The target is a calcineurin-like phosphoesterase domain-containing protein from Lunatimonas.

Target sequence: MEILLGKERAILLKEKAVWIPSRRSLLLADPHFGKAGHFRKAGIPIAESAHERDYHTLARLLADYRPAHVFFLGDLFHSAWNIQWEALESFLKHFTEATFHLIRGNHDVLPDSVYSSSILQVHNTCVQMGKLCLQHEPPLDLDTSTFFLCGHIHPGVTLKGRGRQRMTMPCFFLKGSTLILPAFGNLTGLYAMKPTPGDRVFLVTPTQVIPMNLSDKVGLDATSR

Starting minibinder: MIISDEEYEELFEKFWRKFKRWFKDDEGGEFSFYGFNEEELKDIAMYFFYRFIEELERRRRRR

Backbone model:
């Protein structure tokens, strides 16, 4: 799904990532690598299979797009070091054509020596990319002259069906000049967004990213926007 | 995988029939207000069916 952020083309991917062709840059938010290792010391193998799927998806994206830059928009890894860090770094080292960037979020709190000894270029502030600003959290104030690409929220949207059927799925969420990415990691929950007039929502399905028409009619209640 | 590919496809088609009734616009369903065609609606149904199968598999592992 292609959108414009000012004059910049951004391709919203079903893999919950953004491709910026003019900059040869791939953006993804909230992968949470190593989180499964924290939750599973009780002998359930789900931890390994969950991260394997995320690594497979990332490997496919890197093979398909061959980006010059990959930006992790925060929450790259679990907040405490574990052996899965070595798996992540070993994985990234296979892709020598890309420079890997971490824009630190509030949960990227490993010791500085872990980051400085890694292959990551670590940014403690937003990264400017022309008129685009890459950061972890959405800005507090909307600035129409700067376009933000962010994570942190883990956006989803609730679809209302006949009767009382309500189902929430991941989305890209565009509010003013701020694009909020869905979480890349499969082990993350969803935060149900409340769209207002002018907001744009792009649903992530297994096969495509599709725009949601929110302006057609007033919803069933004031909270459906 | 707990179910065969054939079982998965059969169960999905049953789920899809129910999903359409919940979100069809033949009598003013809400999905018509979102601008989805039938192919897109089937892709949305596929997402929720996959999540449902994952939850069943998770619950069986707890036993």

Every structure and effect described here is a prediction, and none has been measured.

## Trial 1: G29S

The binder mutation G29S is predicted to be harmless but brings no gain. Neither glycine nor serine keeps hold of the target from this loop position, and the starting design stays in place.

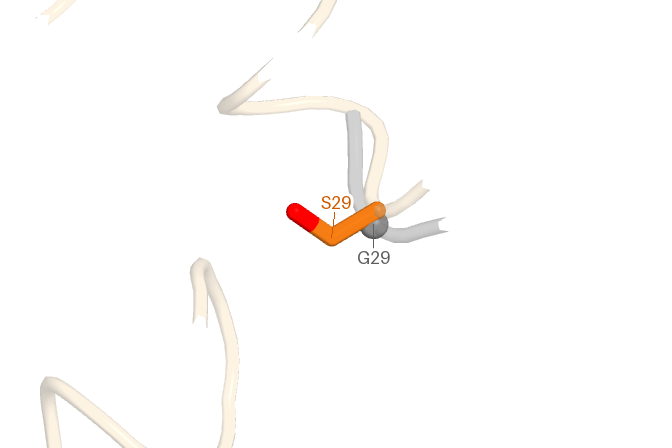
G29S, with no target residue near enough to draw; close-ups show the old side chain in gray, the new one in orange and target residues in blue. These views use one predicted model apiece and draw its polar contacts as dashes; the discussion ignores those that don't recur across predictions.

## Trial 2: D43Y and F48Y

With D43Y and F48Y, both in helix 2, the design is far less likely to bind, by the model. D43 originally hydrogen-bonds to target T207 and Q208, while F48 lies against target M167, T168 and M169. The variant cannot be placed reliably. Added bulk or a poorly accommodated hydroxyl could be responsible, but the two mutations cannot be judged apart.

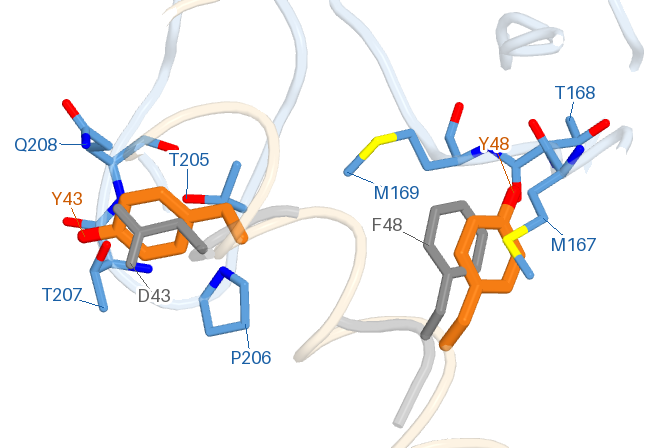
D43Y and F48Y laid onto the earlier pose, with target M167 to M169 and T205 to Q208.

## Trial 3: D43N

D43N alone makes the modelled interaction much weaker. Asparagine keeps the size of aspartate and drops its charge, yet the binder no longer finds a dependable position. The old hydrogen bonds to target T207 and Q208 do not explain so large an effect, since an amide can also form such bonds.

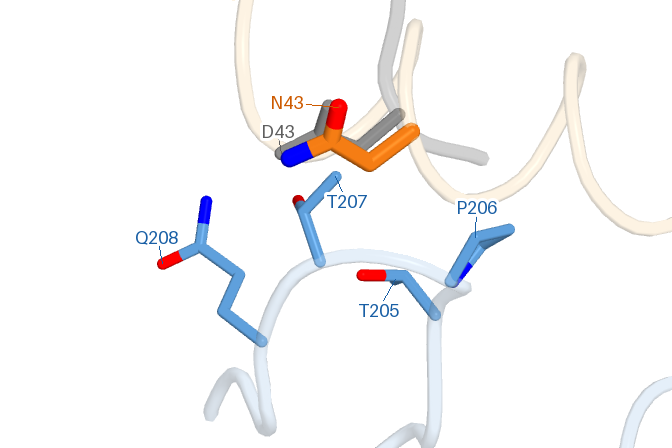
D43N laid onto the earlier pose, beside target T205, P206, T207 and Q208.

## Trial 4: E40D

E40D leaves the modelled interaction about as strong as before. Both acids rest on target I210 from helix 2, so this contact apparently tolerates a shorter side chain. The mutation is not kept.

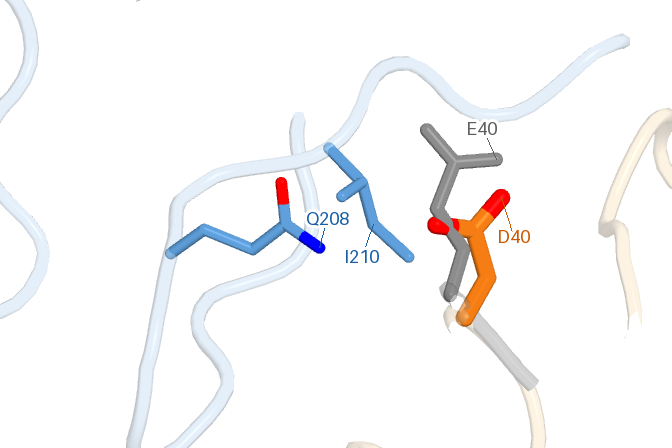
E40D beside target Q208 and I210.

## Trial 5: R21I and F48Q

Together, R21I in helix 1 and F48Q in helix 2 are predicted to be harmless, though no improvement. Binder position 21 goes from grazing target R162 to bonding with it through the binder's backbone. Q48 still lies on target M167 and M169 and adds a hydrogen bond to the backbone of T168, which may make up for the lost ring. The starting design remains the best design so far.

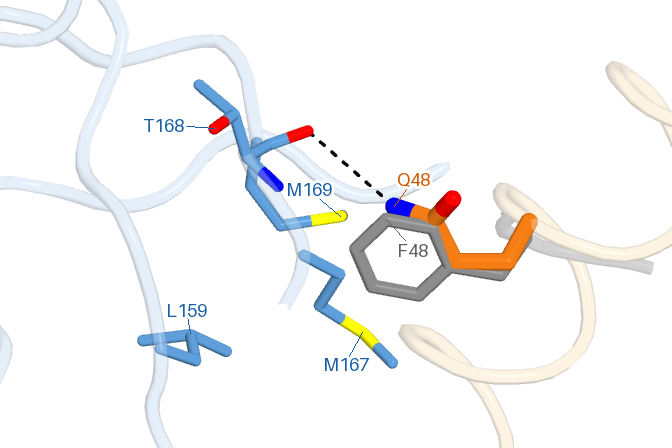
F48Q among target L159, M167, T168 and M169.

## Trial 6: F33E and Y47L

The pair F33E and Y47L is predicted to be very harmful. Beforehand, F33 in the binder's loop leans on target K217, and Y47 in helix 2 covers target M169, P170 and P206; afterwards, the binder's placement is uncertain. Aromatic rings fit well against proline and methionine, so leucine may be a poor substitute, although F33E could also be at fault.

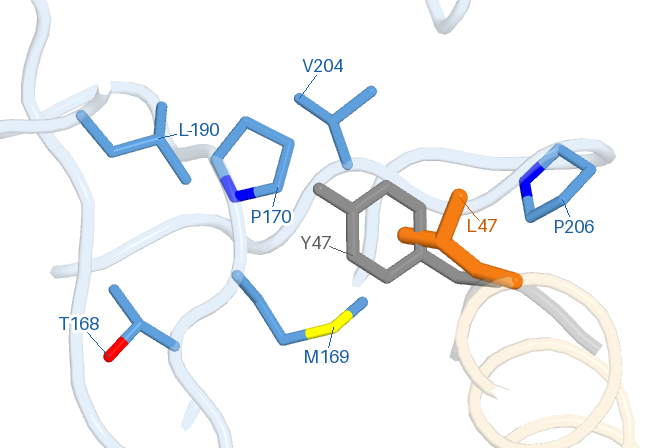
Y47L with nearby target residues, including M169, P170 and P206.

## Trial 7: D43A

The modelled interaction gets stronger with D43A, which gives the new best design so far. Alanine gives up the hydrogen bonds to target T207 and Q208 and sits against T205 and Q208. Neither those bonds nor the charge can therefore be essential. A small side chain seems to suit this site, although why asparagine fares so much worse than aspartate remains unexplained.

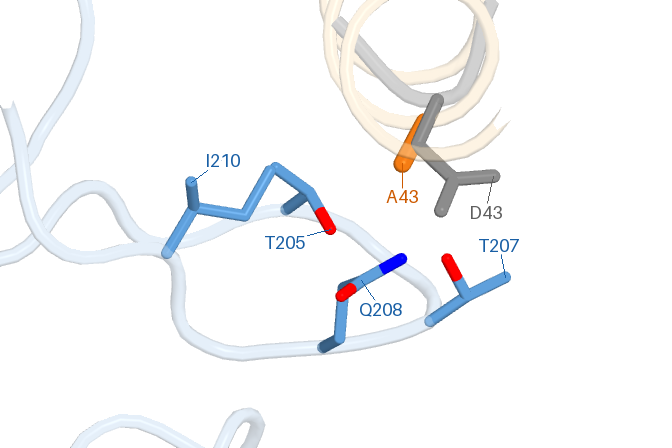
D43A beside target T205, T207, Q208 and I210.

## Trial 8: K24Q and E40Q

Adding K24Q and E40Q makes the design more likely to bind, by the model, and both are carried forward. Binder loop position 24, previously without a lasting contact, now hydrogen-bonds through its backbone to target R162. Q40 stays on target I210. Removing a positive charge near arginine could help, as could removing a negative one beside isoleucine, but neither is tested alone.

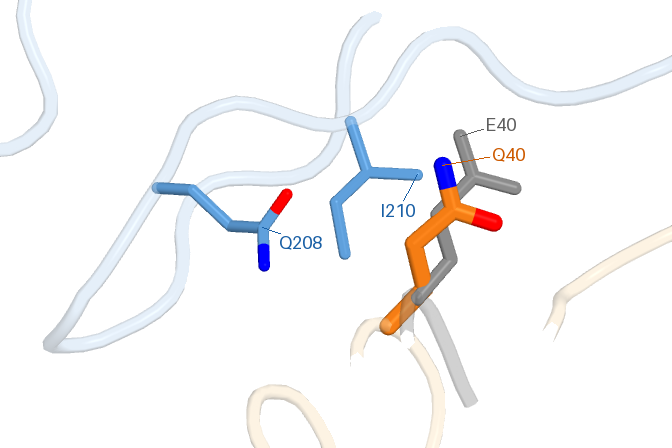
E40Q next to target Q208 and I210.

## Trial 9: G28E and F36L

The loop mutations G28E and F36L are predicted to be helpful, and both join the best design so far. E28 only brushes target K160, R164 and K217, though its charge suits these basic residues. F36 reaches target L203, I210 and M212, whereas L36 keeps only M212. The binder also shifts, bringing its W22 onto target L159, K160 and G161, so the gain may come from the new arrangement as a whole.

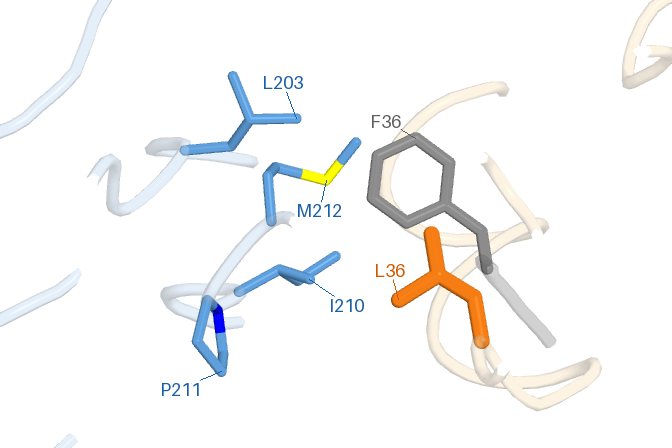
F36L with target L203, I210, P211 and M212.

## Trial 10: E27Q and I44V

With E27Q and I44V, the modelled interaction gets weaker. In helix 2, I44 spans target M169, L203 and I210, but the shorter valine reaches only M169. In the loop, Q27 loses the faint contacts of E27 with target R164 and K217, and the binder moves. Reduced hydrophobic contact and lost charge attraction are both plausible causes.

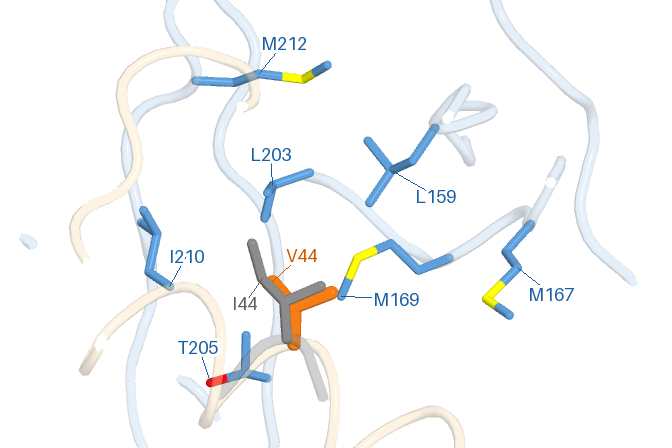
I44V facing target residues that include M169, L203 and I210.

## Trial 11: W22D and F31Y

Combining W22D with F31Y is predicted to be harmful. W22, in helix 1, lies along target L159 to R162 and Q165; aspartate keeps the backbone bond to R162 and hydrogen-bonds to Q165, but loses that broad coverage. In the loop, F31 nestles among target V157, L159, P195, V201, M212 and L214, while tyrosine makes no lasting contact in the shifted complex. This nonpolar patch may disfavor a hydroxyl, though either mutation could account for the loss.

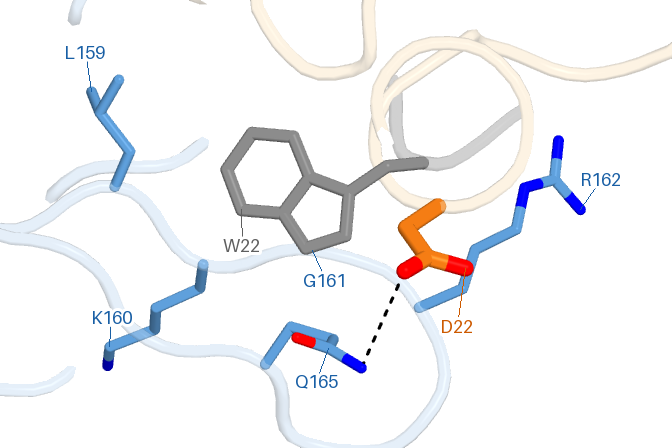
W22D alongside target L159, K160, G161, R162 and Q165.

## Trial 12: E28K and E30Q

By the model, a design carrying the loop mutations E28K and E30Q is less likely to bind. E30 forms a salt bridge with target K194, touches P195 and V218, and pairs with the backbone of S215. In the variant the binder shifts, and neither Q30 nor K28 holds on to the target. Making the loop more positive probably works against it near these target lysines.

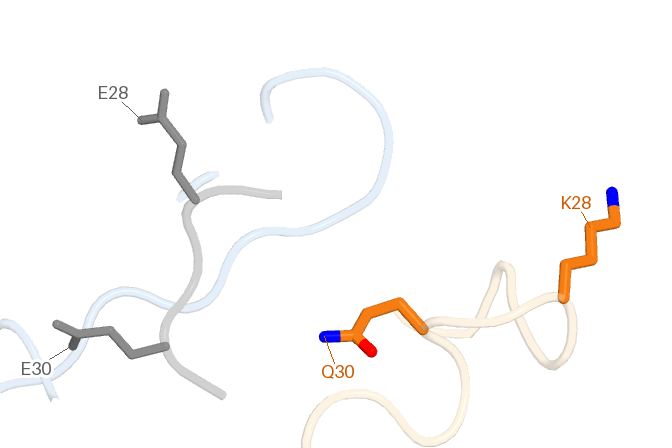
E30Q and E28K, with the old binder laid onto the new pose and no target residue near enough to draw.

## Trial 13: W22T

On its own, W22T weakens the modelled interaction. Threonine retains the backbone bond to target R162 and a contact with Q165, but no longer covers L159 to G161. The binder moves, and its E30 loses the salt bridge to target K194. The large indole ring thus seems to help seat the neighboring loop as well as making contacts of its own.

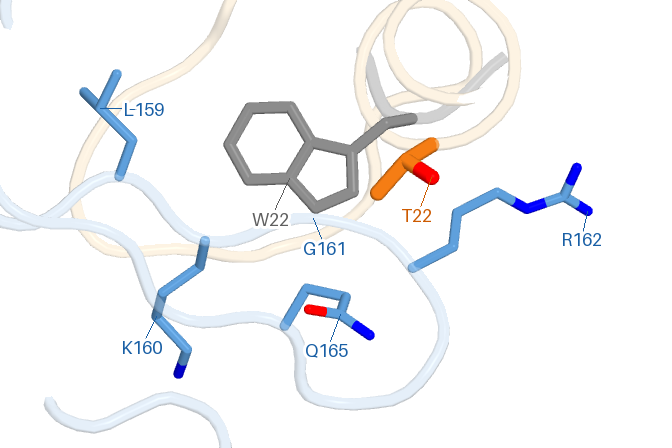
W22T beside target L159 to R162 and Q165.

## Trial 14: D26S and E30D

D26S and E30D, both in the loop, are predicted to be helpful and become part of the best design so far. D26 touches target K160, whereas S26 lies against R162. D30 preserves the salt bridge to target K194 and the backbone bond to S215, and now also rests against K194. Binder F23 takes over from W22 on target L159 and K160. The shorter side chains may let the loop fit more closely, but their separate shares are unknown.

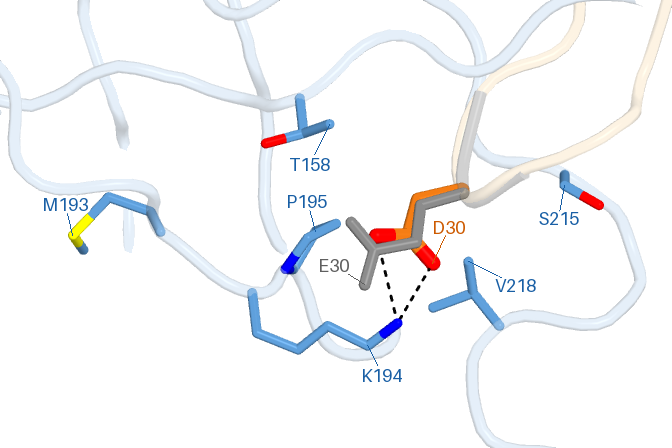
E30D with target residues including K194, P195, S215 and V218.

## Trial 15: F31L and A43G

After F31L and A43G, the design is about as likely to bind as before, by the model, and neither is kept. L31 stays in the hydrophobic patch, retaining target V157, V201 and M212 and gaining L203 while losing L159, P195 and L214. G43 only skims target T205 to P206 and T207, where alanine rests on T205 and Q208. A nonpolar residue at 31 and a very small one at 43 appear tolerable, at least together.

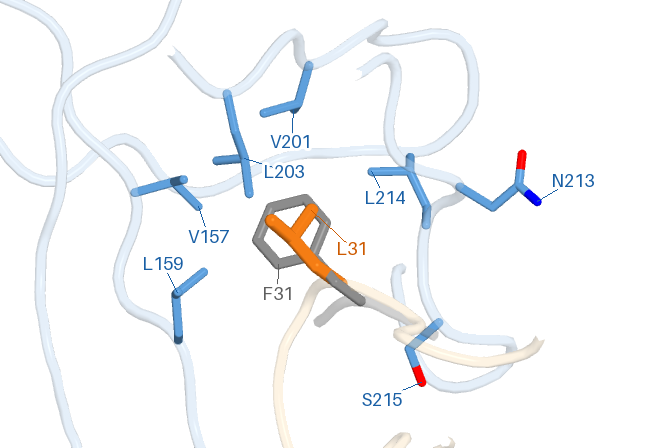
F31L among target residues including V157, L159, V201 and L203.

## Trial 16: W22T and G29S

The modelled interaction gets far weaker with W22T and G29S. T22 keeps the backbone bond to target R162 but loses tryptophan's contact with M167. S29 gains a backbone hydrogen bond to target S215, yet binder Q24, D25 and S26 lose contacts with target R162. Earlier trials point to W22T, but the loop has since rearranged, and the flexibility of glycine may now matter too.

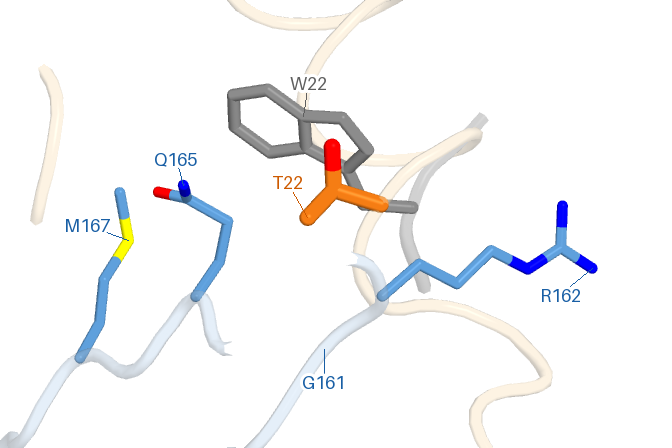
W22T with target G161, R162, Q165 and M167.

## Trial 17: F31L and S32D

Paired with its loop neighbor S32D, F31L is predicted to be harmful. Of the target residues around F31, leucine retains only V157, V201 and M212. D32 keeps serine's backbone bond to target N213 and also leans on that residue. Because F31L is tolerated alongside A43G, the new acid or this particular combination may be the cause; the contacts do not settle which.

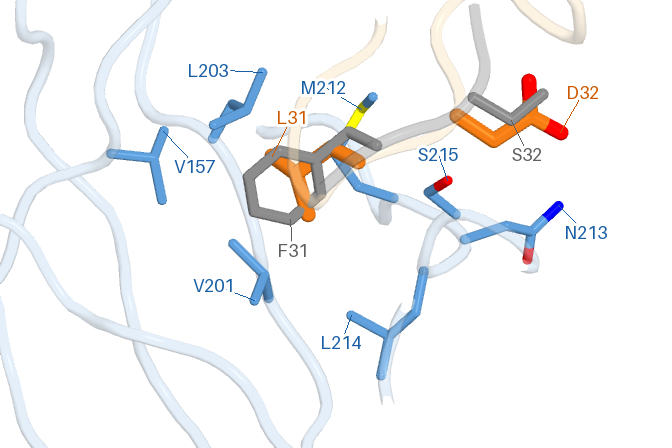
F31L and S32D near target V157, V201, L203 and M212 to S215.

## Trial 18: D30R and Y47I

D30R with Y47I leaves the design much less likely to bind, by the model. No trustworthy placement emerges. Arginine puts a positive charge where D30 pairs with target K194, and isoleucine removes the ring that covers target M169, P170 and P206. Both trials that replace Y47 fare very badly, which suggests that the ring matters, although each includes another mutation.

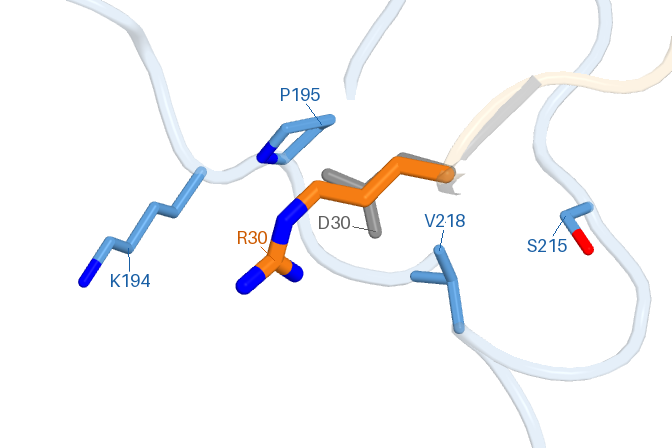
D30R with target K194, P195, S215 and V218.

## What the target wants

The best design overall comes from trial 14. It carries K24Q, D26S, G28E, E30D, F36L, E40Q and D43A, has a confidently modelled interface, and is predicted to be far more likely to bind than the starting design.

Final sequence: MIISDEEYEELFEKFWRKFKRWFQDSEEGDFSFYGLNEEQLKAIAMYFFYRFIEELERRRRRR

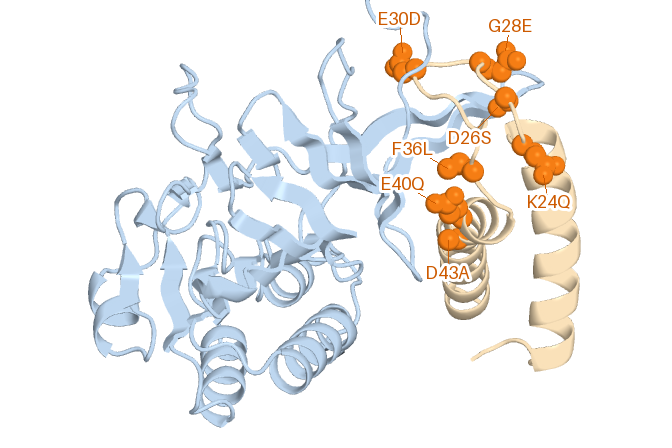
The final complex, with the target in pale blue, the binder in pale orange and the side chains that differ from the start as orange spheres.

The predictions favor a binder that covers the target's exposed hydrophobic strand residues with large nonpolar side chains. In helix 1, W22 and F23 cover target L159 to G161, Q165 and M167, and tryptophan at 22 is preferred to threonine. In the loop, F31 occupies the patch around target V157, V201 and M212, where leucine is tolerated in one combination. Helix 2 supplies I44 against target M169, L203 and I210, and Y47 against M169, P170 and P206. Binder F48 also lies on the target's methionines, though glutamine appears acceptable there. Binder position 43, beside target T205 and Q208, favors a small residue such as alanine.

Around these contacts, the predictions favor an acidic loop, with D30 paired to target K194 and E28 near target K160 and R162. Backbone hydrogen bonds to target R162, N213 and S215 appear to hold that loop in place.

They argue most directly against asparagine at binder position 43 and threonine at 22. With less certainty, because the evidence comes from paired mutations, they also disfavor tyrosine at 31 or 43, aspartate at 22 or 32, valine at 44, an aliphatic residue at 47, and positive charge at 28 or 30.